# A nanobody against YoeB, substitution by substitution

The surface this nanobody covers on YoeB, a putative mRNA interferase from Pseudomonadota, combines the N-terminal strand with neighbouring helices. It offers hydrophobic side chains interspersed with lysines and a glutamate. Every structure and binding outcome here is computed, not measured.

Target sequence: MRILKLTTNAKQELANWKQTNIKRYNKIKRMLEQICMTPKIGIGKPEALKYEWTGYWSRRIDRENRLVYRFDDNYIYLVQAKGHYPNPPDKSVM

Starting nanobody: QVQLVESGGGLVQAEGSLRLSCLVSGDFFDLYTVGWYRQAPGKQREFVARILLAGRIEYADSVRGRFTISKDNSKKTLYLQMGSLQPEDTAVYYCRLLLFGDYWGQGTQVTVSS

In silico complex, binder last:
């Protein structure tokens, strides 16, 4: 099982969910548990992203919102917890 | 930024029990991987127990069945209930938090006498 890490962006988005929609926040927590156990398999239609996002994966929170993450053998790096597939940030920052 | 305060260490006789606590400041306690490590004199720091996301629990083989890790999200407190204590459990016990960064407490001494 991999250990969860958050970017500053993901932290802010999770804080917003916790304040405004606790039901969705709790669904996201269950999804994060599955991601930490099996990063390529589980709820939310896991999908490997391509092009600028190669090496990242997504899961569907709902129609409008996605989790976006990458992983290595030890960690899950959650970079997004709200909105559709992002326009990529400057890769030199990531 | 995140602060950890361990307590509950002390001197106890073999076969005794002790309960350690770690009080945590800050948000998102429910998302941290939280755990206990220990360091005996002259040895490397070793894993004891941890709680991962959604309450999944892992123990070192040397403490399984004798120690119980738990947490209280409302009090932001991590616990270690130690039973059937033996002299080889003598160590400084550290709490550890991992999510945004890697945070360690100052340690609390546990001494088990025969």
């Amino acid at each position: 099982m991999r250990i969860l890490k958050l970017t500053t962006n993901a932290k802010q988005e999770l804080a917003n969910w916790k304040q405004t929609n606790i039901k969705r926040y709790n669904k996201i927590k269950r999804m994060l548990e599955q991601i930490c156990m099996t990063p390529k398999i589980g709820i939310g239609k896991p999908e490997a992203l391509k092009y600028e996002w190669t090496g990242y994966w997504s899961r569907r929170i709902d129609r409008e919102n996605r989790l976006v993450y990458r992983f290595d053998d030890n960690y899950i790096y959650l970079v997004q917890a709200k909105g559709h597939y992002p326009n990529p940030p400057d890769k030199s920052v990531m | 930024q995140v602060q950890l305060v361990e307590s509950g260490g002390g001197l106890v006789q073999a076969e005794g029990s002790l309960r350690l606590s770690c009080l945590v400041s800050g948000d998102f306690f429910d998302l941290y991987t939280v755990g206990w490590y220990r360091q005996a004199p002259g040895k490397q720091r070793e894993f004891v127990a941890r709680i991962l996301l959604a309450g999944r629990i892992e123990y070192a083989d040397s403490v399984r069945g004798r120690f119980t890790i738990s947490k209280d999200n409302s009090k932001k407190t991590l616990y270690l209930q130690m039973g059937s204590l033996q002299p080889e459990d003598t160590a400084v016990y550290y709490c550890r938090l991992l999510l945004f960064g890697d945070y360690w407490g100052q340690g609390t001494q546990v001494t088990v006498s025969s």

Numbering is sequential along each chain, not by an antibody scheme. In the binder's CDR1, F28 lies against target K11 and A15, L31 rests on target K29, and D30 meets target K18, Y25 and K29. In CDR2, L52, L53 and A54 touch target M1, L32 and E33, respectively. In CDR3, L98 covers target I3, L99 covers target L4 and L6, and F100 reaches target L6 and K11.

All substitutions are in the binder. Each variant is compared with the parent sequence, the best design up to that point.

## 1. L98F

The change is L98F, and the predicted hold on the target is neither tighter nor looser. In CDR3, leucine rests on target I3, while the larger phenylalanine keeps that contact and also reaches target M1. Either hydrophobic side chain seems adequate here, and the parent keeps leucine.

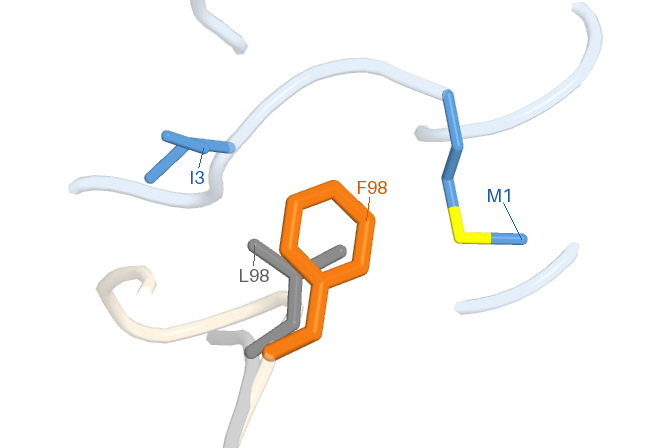
L98F beside target M1 and I3, with the old binder overlaid on the new pose, the old side chain gray, the new one orange and target residues blue. The close-ups each come from a single predicted structure, whose polar contacts are dashed; some don't hold up in repeat predictions, and the text doesn't count them.

## 2. D30T

With D30T, the binder is predicted to underperform the parent sequence. The CDR1 aspartate forms salt bridges with target K18 and K29 and a hydrogen bond with target Y25. The variant cannot be placed reliably, but neutral threonine cannot make salt bridges, which is the likely cost. D30 stays.

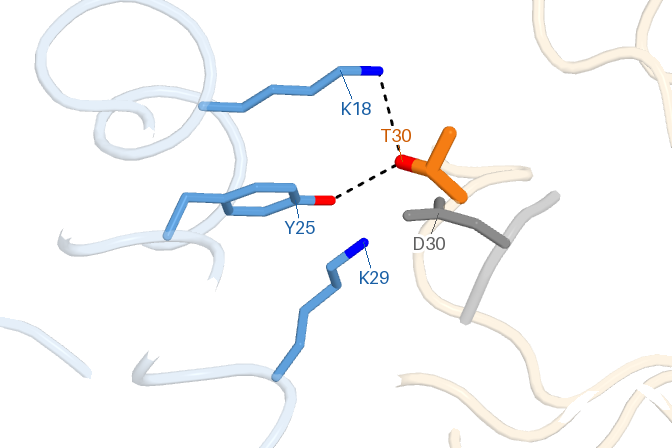
D30T with target K18, Y25 and K29.

## 3. L53A/R56K/L98F

If you make L53A/R56K/L98F, predicted binding goes down. In the parent, L53 contacts target L32, R56 grazes target E33 and M37, and L98 contacts target I3. The variant's placement is uncertain. Since L98F alone is neutral, suspicion falls on the CDR2 pair, perhaps on the hydrophobic bulk that alanine removes. None is kept.

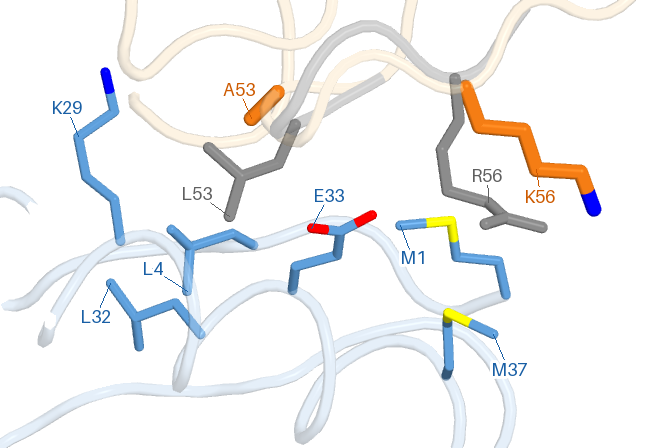
L53A and R56K near target L32, E33 and M37, with the variant overlaid on the earlier pose.

## 4. L99F/F100D/D102S

The L99F/F100D/D102S substitutions greatly enhance predicted affinity. F99 keeps the leucine's contact with target L6 but not with target L4. Where F100 lay against target L6 and K11, D100 forms a salt bridge with target K5 and a backbone-to-backbone hydrogen bond with target L4. S102 brushes target I3, whereas D102 had no persistent contact.

Elsewhere, binder D30 and A54 gain hydrogen bonds involving backbone with target K29 and E33, respectively, and binder T33 meets target M1. CDR3 plausibly fits the target's strand better, although no single substitution can take the credit. This variant becomes the parent.

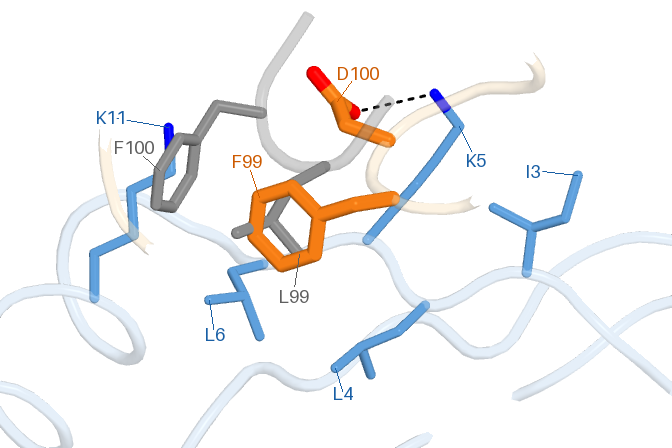
L99F and F100D with target I3, L4, K5, L6 and K11.

## 5. V34L

The change is V34L, and the predicted hold is tighter. Neither side chain at this CDR1 position makes lasting contact with the target. However, binder L52 gains contact with target M37, and binder G55 and R56 gain backbone hydrogen bonds to target E33. Position 34 usually faces a nanobody's core, so leucine may act indirectly by adjusting how CDR2 sits. V34L is carried forward.

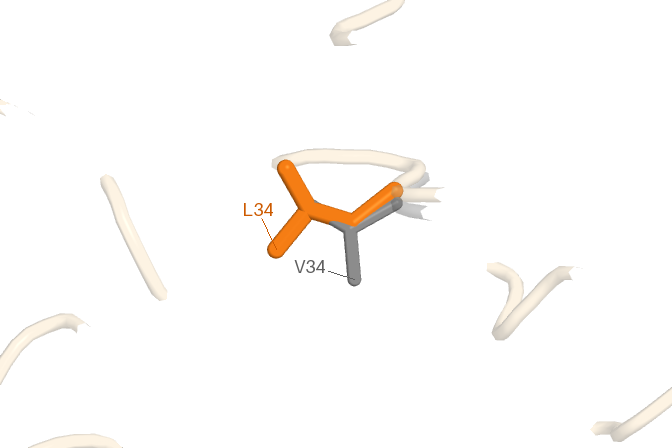
V34L, with no target residue close enough to be drawn.

## 6. A54P

With A54P, the binder is predicted to fall far short of the parent sequence. In CDR2, alanine nestles against target K29, R30 and E33, with a backbone hydrogen bond to the last. Proline instead touches target M1, E33 and M37 in a shifted pose. Binder D27 and F28 find new contacts, but binder D30 loses interactions with target K18, Y25 and K29. Proline's rigid ring and missing amide hydrogen probably spoil the close fit, and A54 stays.

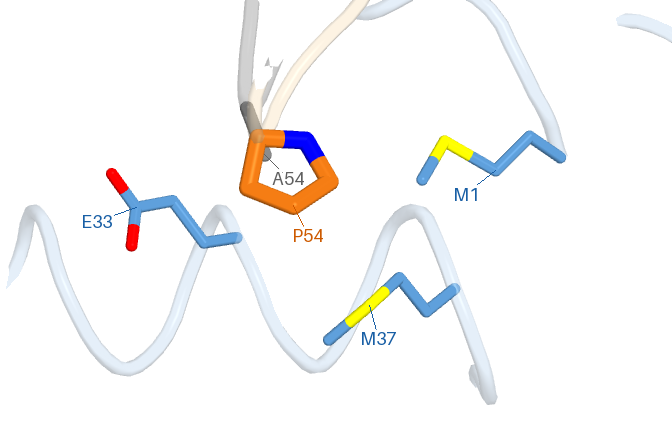
A54P with target M1, E33 and M37, the old binder overlaid on the new pose.

## 7. T33N/L52I/F99L

If you make T33N/L52I/F99L, predicted binding drops sharply. In CDR1, N33 loses threonine's faint contact with target M1. In CDR2, I52 keeps target M1 but gives up the leucine's contacts with target E33 and M37. L99, like F99, touches target L6. The backbone hydrogen bonds involving binder D30, G55 and R56 also disappear. Isoleucine's branching near the backbone may unsettle CDR2, but the effects cannot be separated. The parent is unchanged.

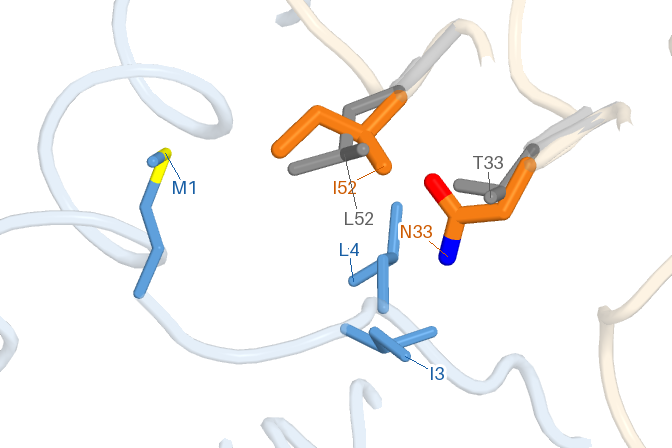
L52I and T33N with target M1, I3 and L4, the old binder overlaid on the new pose.

## 8. G101E

The G101E substitution is neutral with respect to predicted affinity. This CDR3 glycine only skims target I3 and Y75. Glutamate adds a salt bridge with target K5 and a hydrogen bond with target Y75, and binder D100 gains a backbone hydrogen bond to target K5. The contacts do not explain the lack of gain, though the cost of desolvating glutamate may offset them. G101 stays.

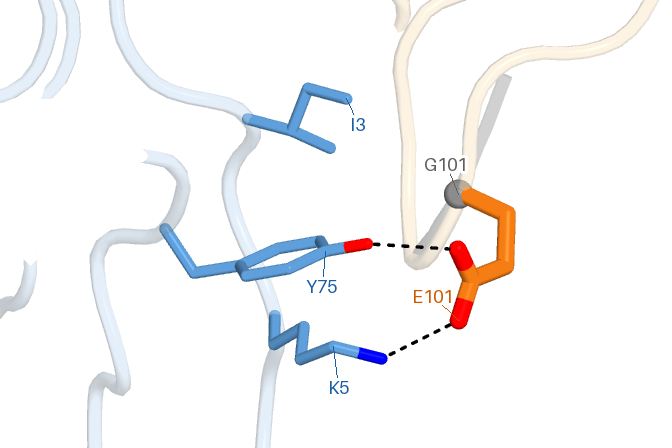
G101E with target I3, K5 and Y75.

## 9. A54D

The change is A54D, and the predicted hold is much looser. Alanine's methyl group fits against target K29, R30 and E33, while the aspartate variant yields no dependable pose. Despite the basic neighbours, a larger, negative side chain probably crowds the site and repels target E33. Alanine is retained.

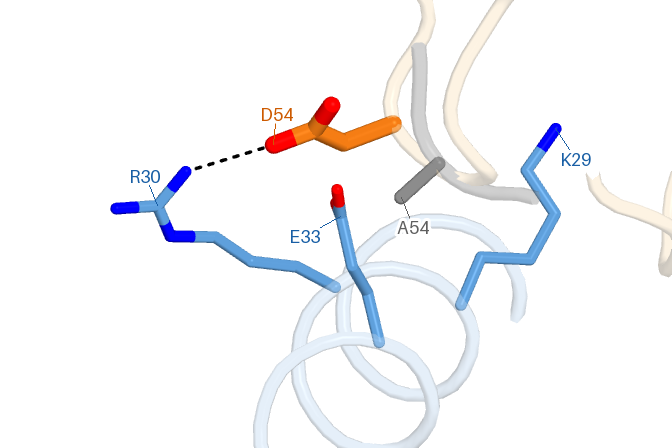
A54D with target K29, R30 and E33.

## 10. L53H

With L53H, the binder is predicted to underperform the parent sequence by a wide margin. The CDR2 leucine lies against target K29, L32 and E33, whereas histidine touches target L4 and E33. Binder L31 and D100 gain contacts, but binder D30 loses its backbone hydrogen bond with target K29. A flat, polar ring seems a poor match for target L32 and the aliphatic stems around it. L53 stays.

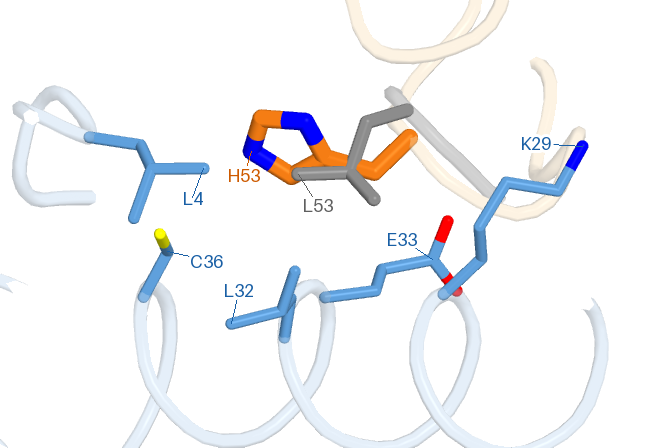
L53H with target L4, K29, L32, E33 and C36.

## 11. A54N/R56E/D100E

If you make A54N/R56E/D100E, predicted binding goes down steeply. In the parent, A54 and R56 hydrogen-bond through backbone to target E33, R56 touches target M37, and D100 holds target L4 and K5. No trustworthy pose emerges for the variant. Asparagine may crowd position 54, and E56 would bring like charge near target E33, but neither is tested alone. All three are discarded.

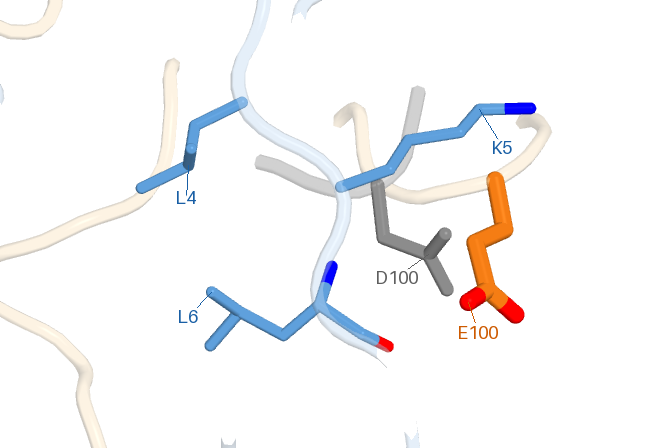
D100E with target L4, K5 and L6.

## 12. F28D

The F28D substitution enhances predicted affinity. In CDR1, phenylalanine rests against target K11, and aspartate forms a salt bridge with that same residue. Pairing with the lysine's charged tip appears to be worth more here than nonpolar contact with it. This variant becomes the parent.

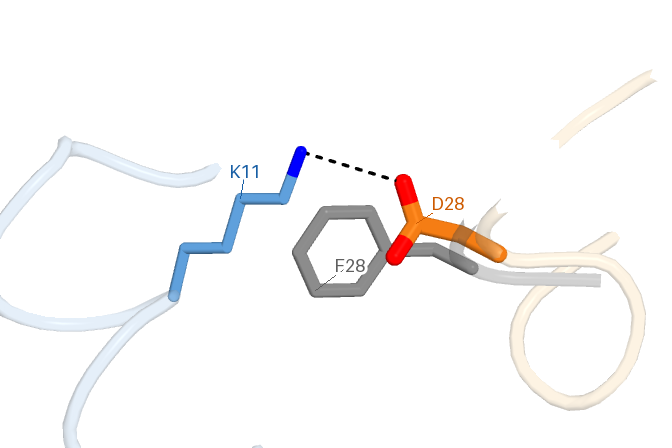
F28D with target K11.

## 13. L53I/D100E/S102P

The change is L53I/D100E/S102P, and the predicted hold is about the same. I53 preserves the leucine's contacts with target K29, L32 and E33. E100 keeps the backbone pairing with target L4, touches target K5 without the salt bridge, and hydrogen-bonds to the backbone of target L6. P102 sits more fully against target I3 than serine does.

Binder T33 and F99 gain contacts while binder L31 loses one, so small effects may cancel. The tolerance of E100 here suggests that the CDR2 substitutions account for the loss in variant 11. The parent is unchanged.

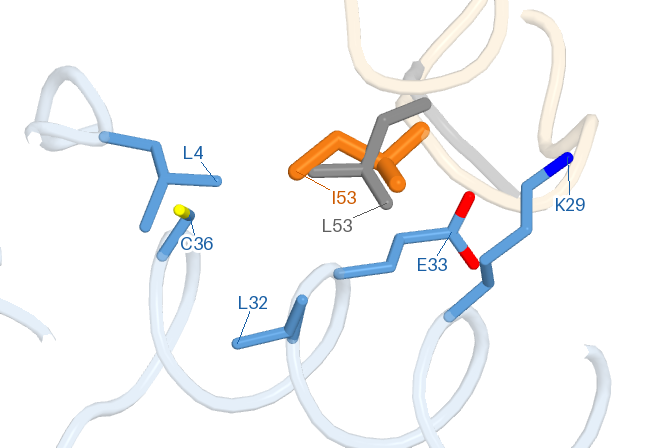
L53I with target L4, K29, L32, E33 and C36.

## 14. F99P

With F99P, the binder is predicted to do far worse than the parent sequence. Phenylalanine lies against target L6, whereas proline touches target I3 instead. Next door, binder D100 loses both its backbone bond to target L4 and its salt bridge with target K5, and binder L31 leaves target K29. Proline probably both removes useful bulk and bends CDR3 away from the strand. F99 stays.

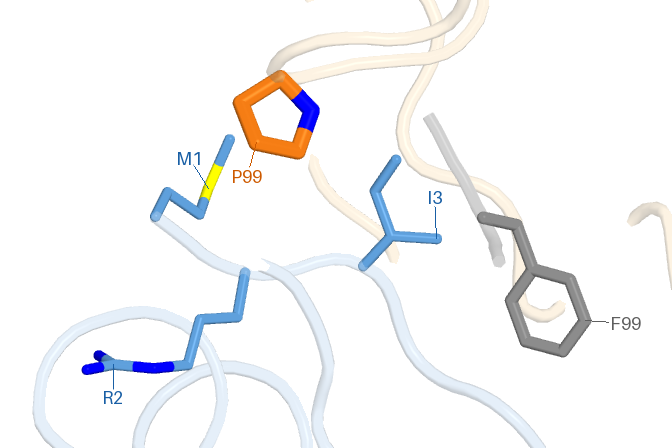
F99P with target M1, R2 and I3, the old binder overlaid on the new pose.

## 15. L52D

If you make L52D, predicted binding falls sharply. The CDR2 leucine spans target M1, E33 and M37, but aspartate retains only target M1. The losses spread to the binder's D28 salt bridge with target K11 and its D30 and L53 contacts with target K29. A carboxylate likely suits neither the methionines nor the nearby glutamate. L52 stays.

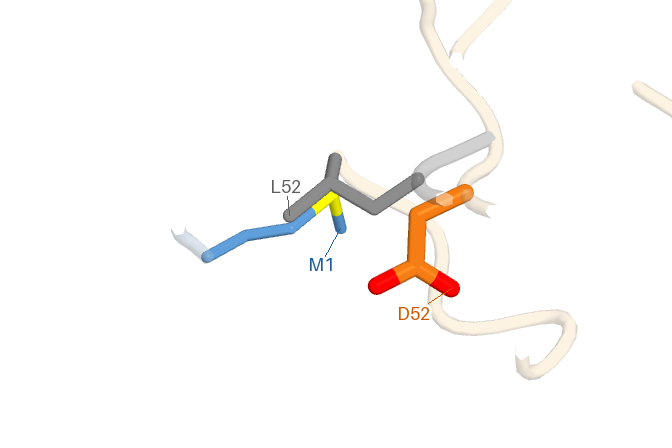
L52D with target M1, the old binder overlaid on the new pose.

## 16. R50F

The R50F substitution leaves predicted affinity essentially unchanged. This CDR2 arginine has no persistent target contact, while phenylalanine reaches target M1, as does binder T33. As with L98F, extra contact with this terminal methionine seems to bring little, perhaps because chain ends are mobile. R50 is kept.

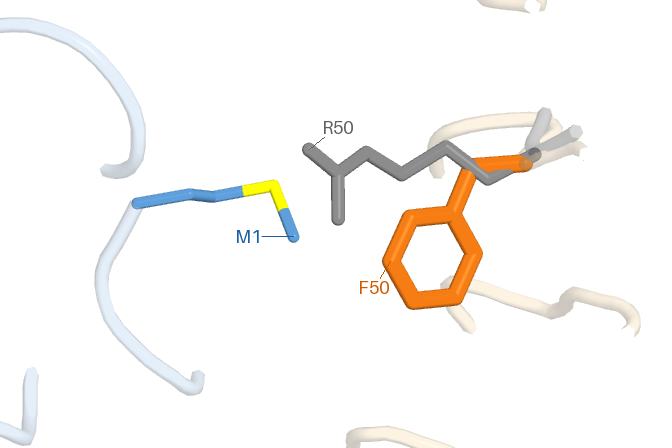
R50F with target M1.

## What the target asks of a binder

The best design is variant 12, carrying F28D/V34L/L99F/F100D/D102S. It is predicted to bind far better than the starting nanobody, and its interface is modelled with confidence.

Final nanobody: QVQLVESGGGLVQAEGSLRLSCLVSGDDFDLYTLGWYRQAPGKQREFVARILLAGRIEYADSVRGRFTISKDNSKKTLYLQMGSLQPEDTAVYYCRLLFDGSYWGQGTQVTVSS

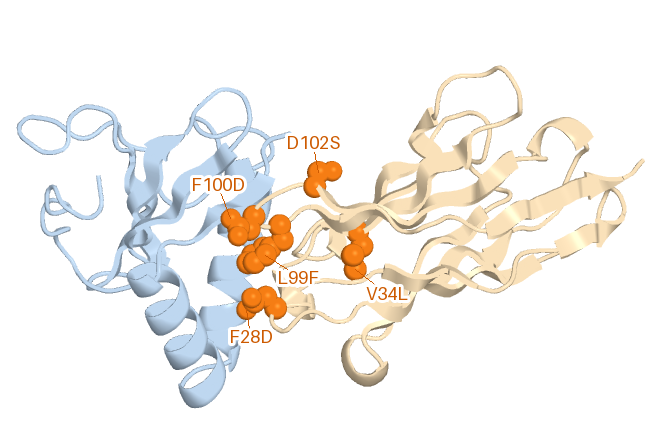
The final complex, with the target pale blue, the binder pale orange and side chains that differ from the start as orange spheres.

In CDR1, the predictions favor aspartates at 28 and 30, facing target K11 and K18, with D30 also engaging target Y25 and K29. They also favor leucine at 34, away from the interface.

In CDR2, they favor leucine at 52 against the target's methionines, leucine or possibly isoleucine at 53 against target L32, and a small alanine at 54. This arrangement lets binder residues 54 to 56 make backbone hydrogen bonds to target E33.

In CDR3, they favor hydrophobic side chains at 98 and 99 over target I3 and L6. The best design follows these with an acidic residue at 100, which pairs with the backbone of target L4 and reaches target K5.

The predictions argue against removing the charge at binder position 30, or placing aspartate at 52 or 54, histidine at 53, or proline at 54 or 99. Extra contacts with target M1 or from binder position 101 bring no clear predicted gain.